# A nanobody against a DUF3037 protein

The starting design is a 112-residue nanobody that meets its target, a DUF3037 domain-containing protein from Gammaproteobacteria, largely through CDR2.

Target: MKNLVRYSVIRFMPFAETQEFANVGIVIHAPHIGSVLFKLANKRFSRVTQFFDDLDGQLYANAIEMFWHELQRVQDFAKNMRGKELAAFMDEVTRQREGFLTFSETAVLLTSESLETVLEMLFQQYVGRSFNTKEHRETLRVLI

Starting design: EVQLVESGGGLVQAGGSLRLSCVASGINLESKFTAWYRQPPGNERDWVATILTLFTLYADSVKGRFTVSRDNAKNTLYLQMNSLEPEDTATYYCWDGSGKIWGQGTLVTVSS

Here is the predicted structure of the unmutated complex.
């Protein structure tokens, strides 16, 4: 049996005018079971700070730490929700906002895998390979 | 002992405004994720708004019209309601998101 999972990619985008970004996390939810999961890159994620080498590394680290705590609060609050209420709540959580960390548009997939497995798969796909977006597209083949 | 007390409800004409307050004692609202819910007559409670540390979050039905805020010094949660519609008629509750503590509610009636 396959179930619908909704997800967004978390992006560090310190310069909105250039639209340069690095994928630094994944948030997912499954309205039918009322579960929200997320994973973020380490706040000392050197590949991000090397890519934006004209930024103070503390800016990234602070942003990640604050977002980690906020997403934990989202996850805890969402335990009281499921179905259409959870989907609407998460659409509000992931809406576009100003700031160094933003969410991609919500995407969907059908899967028979556990949410934990889906989260890890998406994290490896988007964050494990995404600091070089040109290389990301060319190396989306099976390369572990 | 934990207590949440809502106030500020009343009768208002459509298009009007009200500000609701929720005063907390026994807990620190800054360290909680607190929310407003409402229960229309004869219906279940609906989520209205949640305030976290970085995010303020709104149900679609109230976005753009309602604003949630918190005064940490007064340990008070607020809901500013503008452009009120008859469909906003409900008892409004604040809720401690980490516990199972609800306030007693404050009734808002919006006449057409």
């Amino acid at each position: 049996m396959k179930n619908l999972v909704r997800y967004s990619v978390i992006r560090f985008m310190p310069f909105a005018e250039t639209q340069e970004f690095a994928n630094v996390g994944i948030v997912i939810h499954a309205p039918h079971i009322g579960s929200v999961l997320f994973k973020l890159a380490n706040k000392r994620f050197s590949r991000v700070t090397q890519f934006f080498d004209d930024l103070d590394g503390q800016l990234y680290a602070n942003a990640i730490e604050m977002f980690w705590h906020e997403l934990q609060r989202v996850q805890d609050f969402a335990k009281n929700m499921r179905g259409k209420e959870l989907a609407a709540f998460m659409d509000e959580v992931t809406r576009q906002r100003e700031g160094f960390l933003t969410f991609s548009e919500t995407a969907v997939l059908l899967t028979s895998e556990s949410l934990e497995t889906v989260l890890e798969m998406l994290f490896q796909q988007y964050v494990g390979r995404s600091f070089n977006t040109k290389e990301h597209r060319e190396t989306l083949r099976v390369l572990i | 002992e934990v207590q949440l007390v809502e106030s500020g409800g009343g009768l208002v004409q459509a298009g009007g405004s009200l500000r609701l307050s929720c005063v907390a004692s026994g807990i620190n609202l800054e360290s909680k994720f607190t929310a407003w819910y409402r229960q229309p007559p004869g219906n279940e409670r609906d989520w209205v708004a949640t305030i976290l540390t970085l995010f303020t979050l709104y149900a679609d039905s109230v976005k753009g019209r309602f604003t949630v805020s918190r005064d940490n010094a007064k340990n008070t949660l607020y809901l500013q309601m503008n452009s009120l519609e008859p469909e906003d008629t409900a008892t409004y509750y604040c809720w401690d998101g980490s516990g199972k503590i609800w306030g007693q509610g404050t009734l808002v009636t919006v006449s057409s």

Numbering is sequential along each chain, with no antibody scheme. The binder's Leu52, Leu54, Phe55 and Leu57 cover a mostly helical, partly hydrophobic surface, while CDR2 backbone groups hydrogen-bond to target Glu70, Glu92 and Arg95. Binder Phe33, Ala35, Trp47, Thr50 and Trp95 surround target Phe77.

All structures and binding changes here are computed predictions, not observations. Each step is compared with the working design, the best so far.

## The CDR2 loop

Step 1. What do L52F and F55N do?

Result: They are predicted to impair binding severely. No reliable pose emerges. Leu52 lies against target Glu70, Arg73 and Val74, and Phe55 against a patch including Phe67, Val93 and Phe103. Crowding at 52 or lost hydrophobic cover at 55 could be responsible.

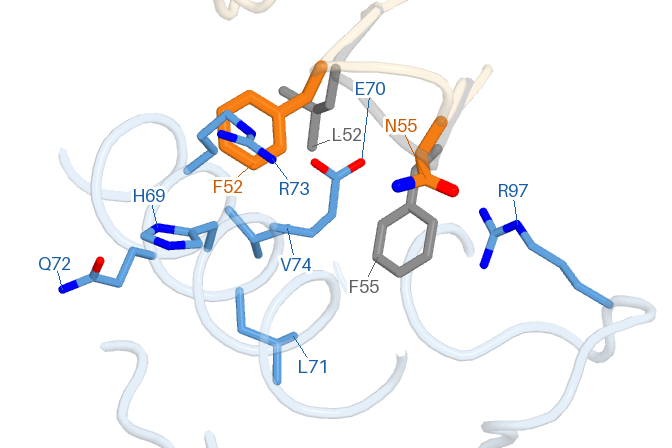
L52F and F55N overlaid on the earlier pose near target Glu70, Arg73 and Val74, with old side chains gray, new ones orange and target residues blue. In every panel, a dashed line is a polar contact in that particular model; the description keeps to bonds found in a majority of the models.

Step 2. How do F55Y and L57R fare?

Result: The pair is computed to be highly unfavorable. Its placement is uncertain, but both mutations bring polar groups to hydrophobic surfaces, with arginine replacing a leucine that touches target Phe89, Glu92 and Val93.

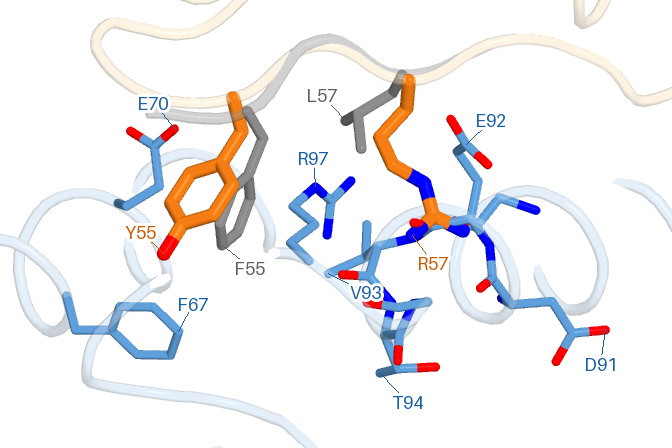
F55Y and L57R on the earlier pose, near target Phe67, Phe89 and Val93.

Step 3. What about L52F with Y58W?

Result: This variant greatly underperforms in silico. It has no dependable pose. Tyr58 bonds to target Glu92 through its backbone, which tryptophan also offers, so added bulk at either position is a plausible cause.

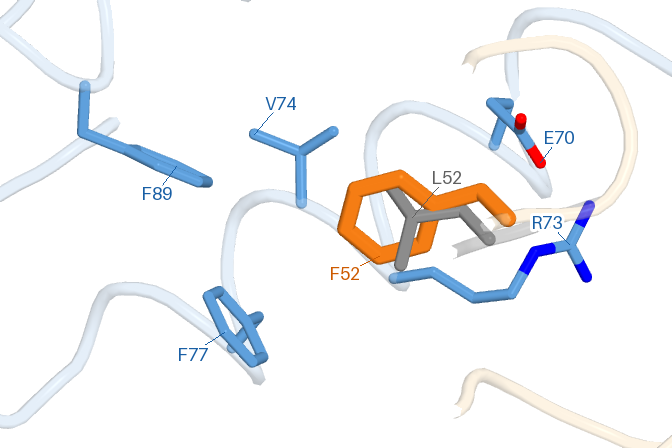
L52F among target Glu70, Arg73, Val74 and Phe77.

Step 4. What follows from T53V and F55M?

Result: They are predicted to improve binding, and both enter the working design. Val53 trades threonine's hydrogen bond to target Arg73 for nonpolar contact. Met55 retains target Phe67, Glu70, Val93, Arg97 and Phe103, though it and Leu52 lose Val74. Both backbone bonds to Glu70 survive. Flexible methionine may fit better than a ring, but neither mutation is tested alone.

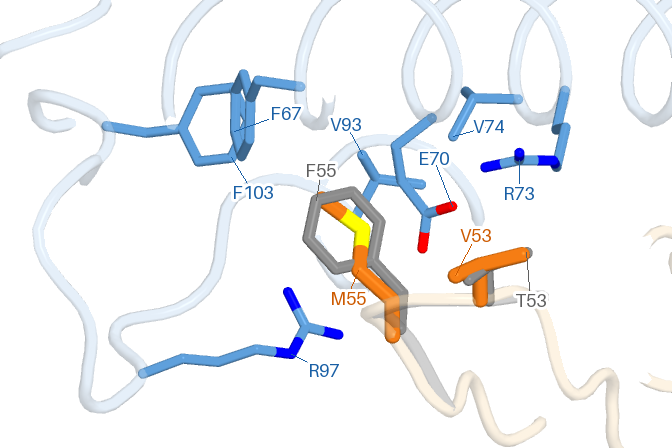
T53V and F55M with target Phe67, Glu70, Arg73 and Phe103.

## CDR1, CDR3 and the flanks of CDR2

Step 5. How does the design respond to S31N and L57A?

Result: The pair is predicted to be strongly deleterious. The complex cannot be placed reliably. Ser31 only grazes target Arg73, so the likelier cost is alanine's shorter reach toward Phe89 and Val93.

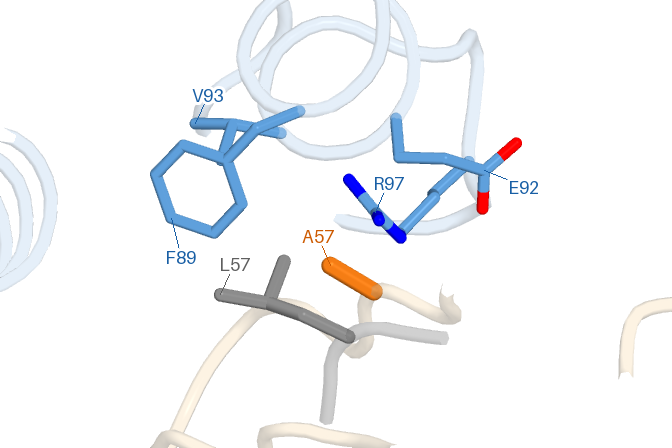
L57A beside target Phe89, Glu92 and Val93.

Step 6. What do F33L in CDR1 and G97N in CDR3 bring?

Result: The variant outperforms in silico and becomes the working design. Leu33 keeps target Arg73 and Phe77 but leaves Asp76. Where glycine had no lasting contact, Asn97 hydrogen-bonds to Asp76 and rests against Phe77. Binder Lys100 gains a salt bridge to Asp76, while Trp95 slips from Phe77. Together, the mutations may give that acid more suitable, polar neighbors.

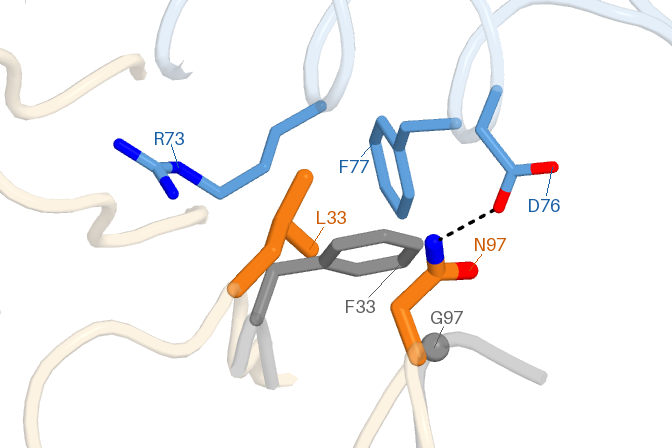
F33L and G97N with target Arg73, Asp76 and Phe77.

Step 7. And S31N with T50W?

Result: Binding is predicted to be badly impaired. No trustworthy pose results. Small Thr50 already touches target Phe77, so tryptophan may not fit, although S31N could contribute.

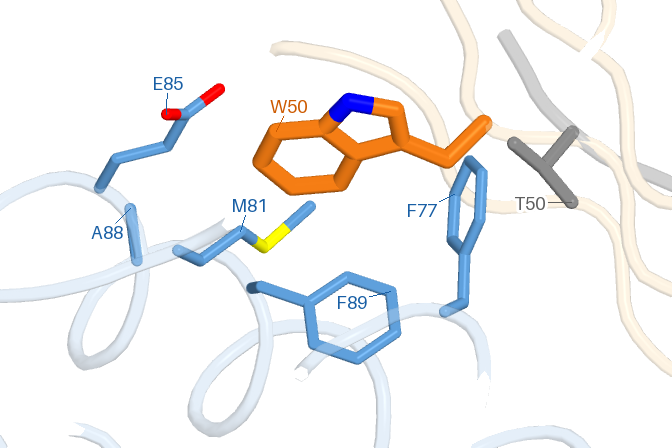
T50W near target Phe77, Met81 and Phe89.

Step 8. What happens with L54R and N97H?

Result: They are computed to be very unfavorable. With the pose unresolved, the old contacts offer clues. Arginine puts charge where Leu54 meets target Met66 and Phe67, and histidine may not reproduce Asn97's bond to Asp76.

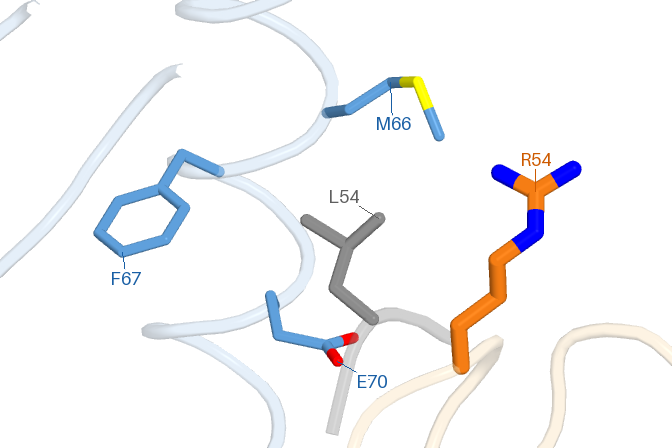
L54R on the earlier pose, near target Met66, Phe67 and Glu70.

Step 9. How do Y58E and N97F compare?

Result: The pair underperforms by a wide margin in silico. Its binding mode is uncertain. Glu58 could repel target Glu92, and the side chain of Phe97 cannot hydrogen-bond to Asp76.

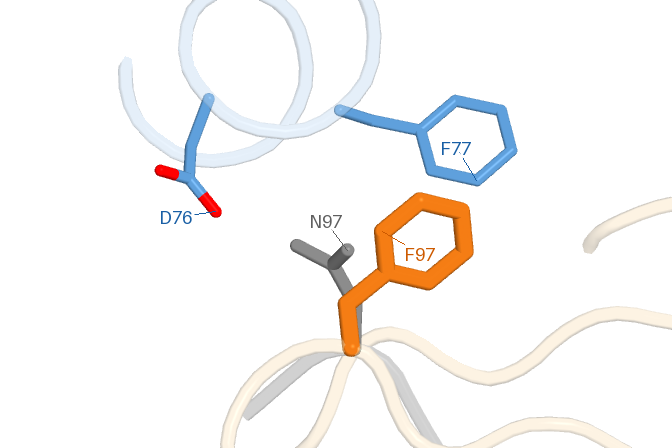
N97F on the earlier pose, beside target Asp76 and Phe77.

Step 10. What comes of L54G and K100P?

Result: The prediction is sharply deleterious. No clear pose remains. Glycine removes the side chain covering target Met66 and Phe67. Proline removes the charge paired with Asp76 and may distort CDR3.

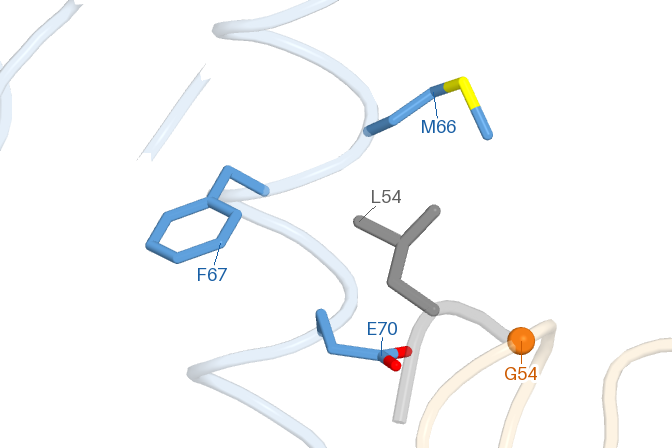
L54G on the earlier pose, near target Met66, Phe67 and Glu70.

## CDR2 and the target's charged residues

Step 11. What is the effect of L52G and V53Y?

Result: They are predicted to impair binding greatly. The model settles on no arrangement. Glycine likely leaves a gap against target Glu70 and Arg73, while tyrosine may crowd Val53's place beside Arg73.

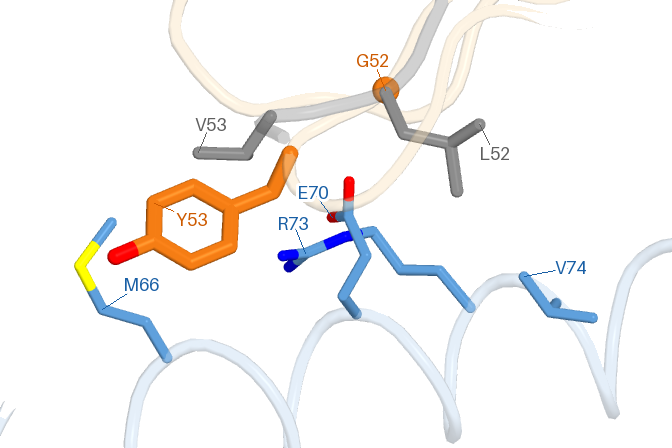
L52G and V53Y on the earlier pose, near target Glu70, Arg73 and Val74.

Step 12. What about L52R and L57Y?

Result: This pairing is computed to be strongly unfavorable. The pose is again unreliable. Arg52 might pair with target Glu70 but could repel Arg73, and tyrosine may be too large for Leu57's place against Phe89 and Val93.

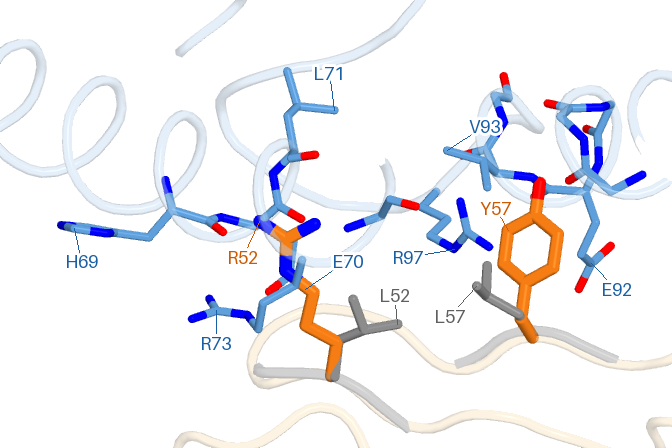
L52R and L57Y on the earlier pose, near target Glu70, Arg73, Phe89 and Val93.

Step 13. How do T56L and Y58F perform?

Result: They underperform in silico. Thr56 makes backbone hydrogen bonds to target Arg95 and Arg97, whereas Leu56 keeps only the latter. Phe58 preserves the backbone bond to Glu92. Binder Leu52 loses target Arg73 and Lys100 loses its salt bridge, suggesting a wider shift.

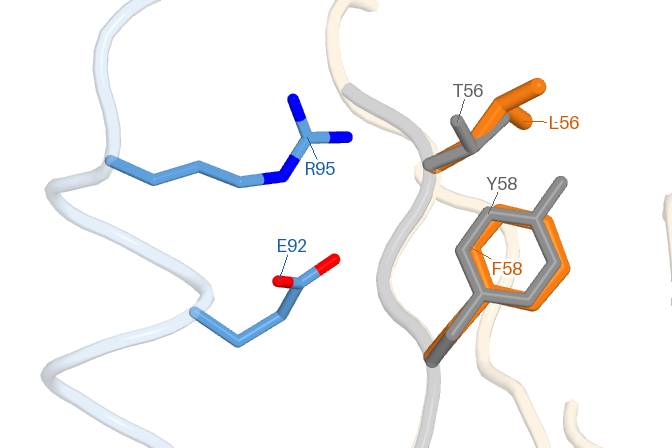
T56L and Y58F with target Glu92 and Arg95.

Step 14. What do T56D and, in CDR3, W95Q do?

Result: The combination is predicted to be deleterious. Asp56 keeps the backbone bonds and adds a salt bridge to target Arg95, but Gln95 gives up tryptophan's faint contact with target Phe77. Binder Leu33 loses Arg73, and Asn97 loses Asp76 and Phe77. These losses may outweigh the new bridge.

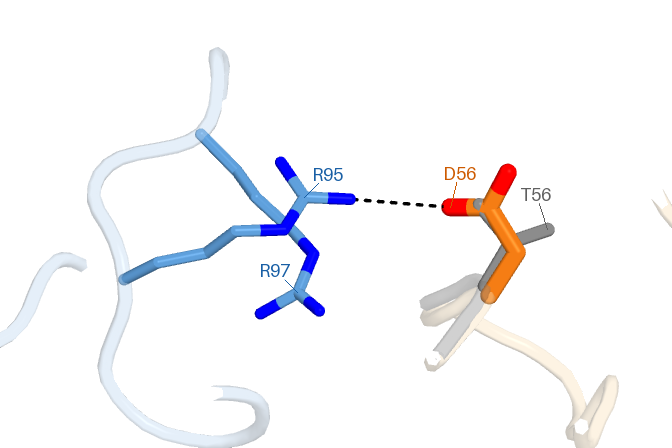
T56D beside target Arg95 and Arg97.

Step 15. What follows from V53E and M55D?

Result: Binding is predicted to be heavily impaired. No credible pose is found. Both acids would lie near target Glu70, inviting repulsion, and aspartate is poorly suited to Met55's hydrophobic patch.

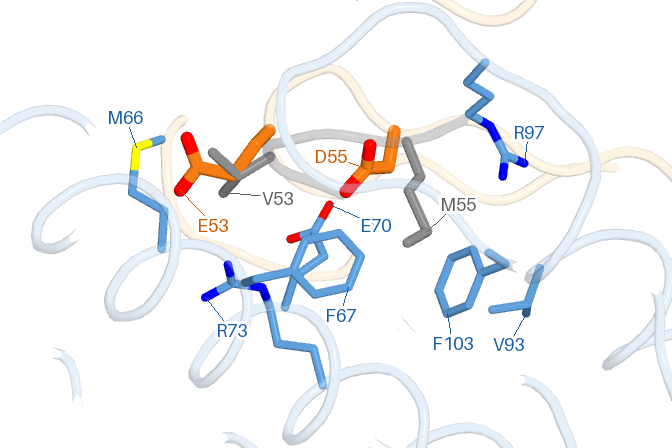
V53E and M55D on the earlier pose, near target Phe67, Glu70 and Arg73.

Step 16. How do L52N and Y58T fare?

Result: They are computed to be highly unfavorable. The binder's position is uncertain. Asparagine may be too polar to replace Leu52 against target Glu70 and Arg73. Tyr58's backbone bond to Glu92 does not explain any cost from threonine.

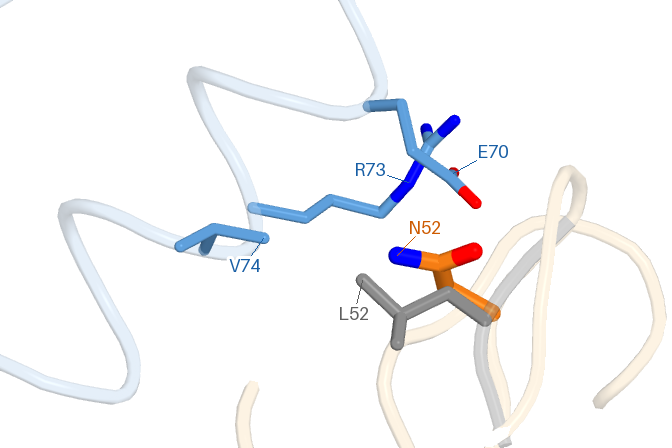
L52N on the earlier pose, near target Glu70, Arg73 and Val74.

## The whole interface

The best design comes from step 6 and carries F33L, T53V, F55M and G97N. It far outperforms the start in silico, with a confidently modelled interface.

Final design: EVQLVESGGGLVQAGGSLRLSCVASGINLESKLTAWYRQPPGNERDWVATILVLMTLYADSVKGRFTVSRDNAKNTLYLQMNSLEPEDTATYYCWDNSGKIWGQGTLVTVSS

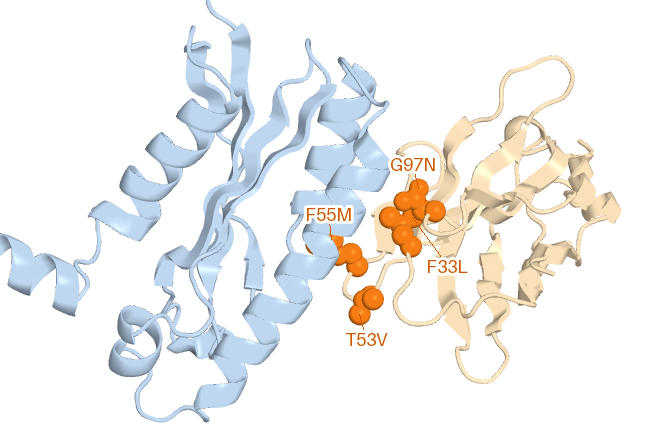
The final complex, with target pale blue, binder pale orange and side chains that differ from the start as orange spheres.

Because mutations come in pairs, preferences at single positions are inferences. The predictions favor a hydrophobic CDR2 of moderate bulk: leucine at 52, 54 and 57, valine at 53 and methionine at 55, covering target Met66, Phe67, Arg73, Phe89, Val93 and Phe103. Its backbone should keep bonding to target Glu70, Glu92, Arg95 and Arg97, with binder Thr56 and Tyr58 retained and Lys63 paired with Glu92.

Target Phe77 suits the binder's Leu33, Ala35, Tyr37, Trp47 and Thr50, while neighboring Asp76 favors polar partners, Asn97 and Lys100. The predictions argue against charging or truncating the hydrophobic CDR2 side chains, and against rings at binder positions 50, 52, 53, 57 and 97.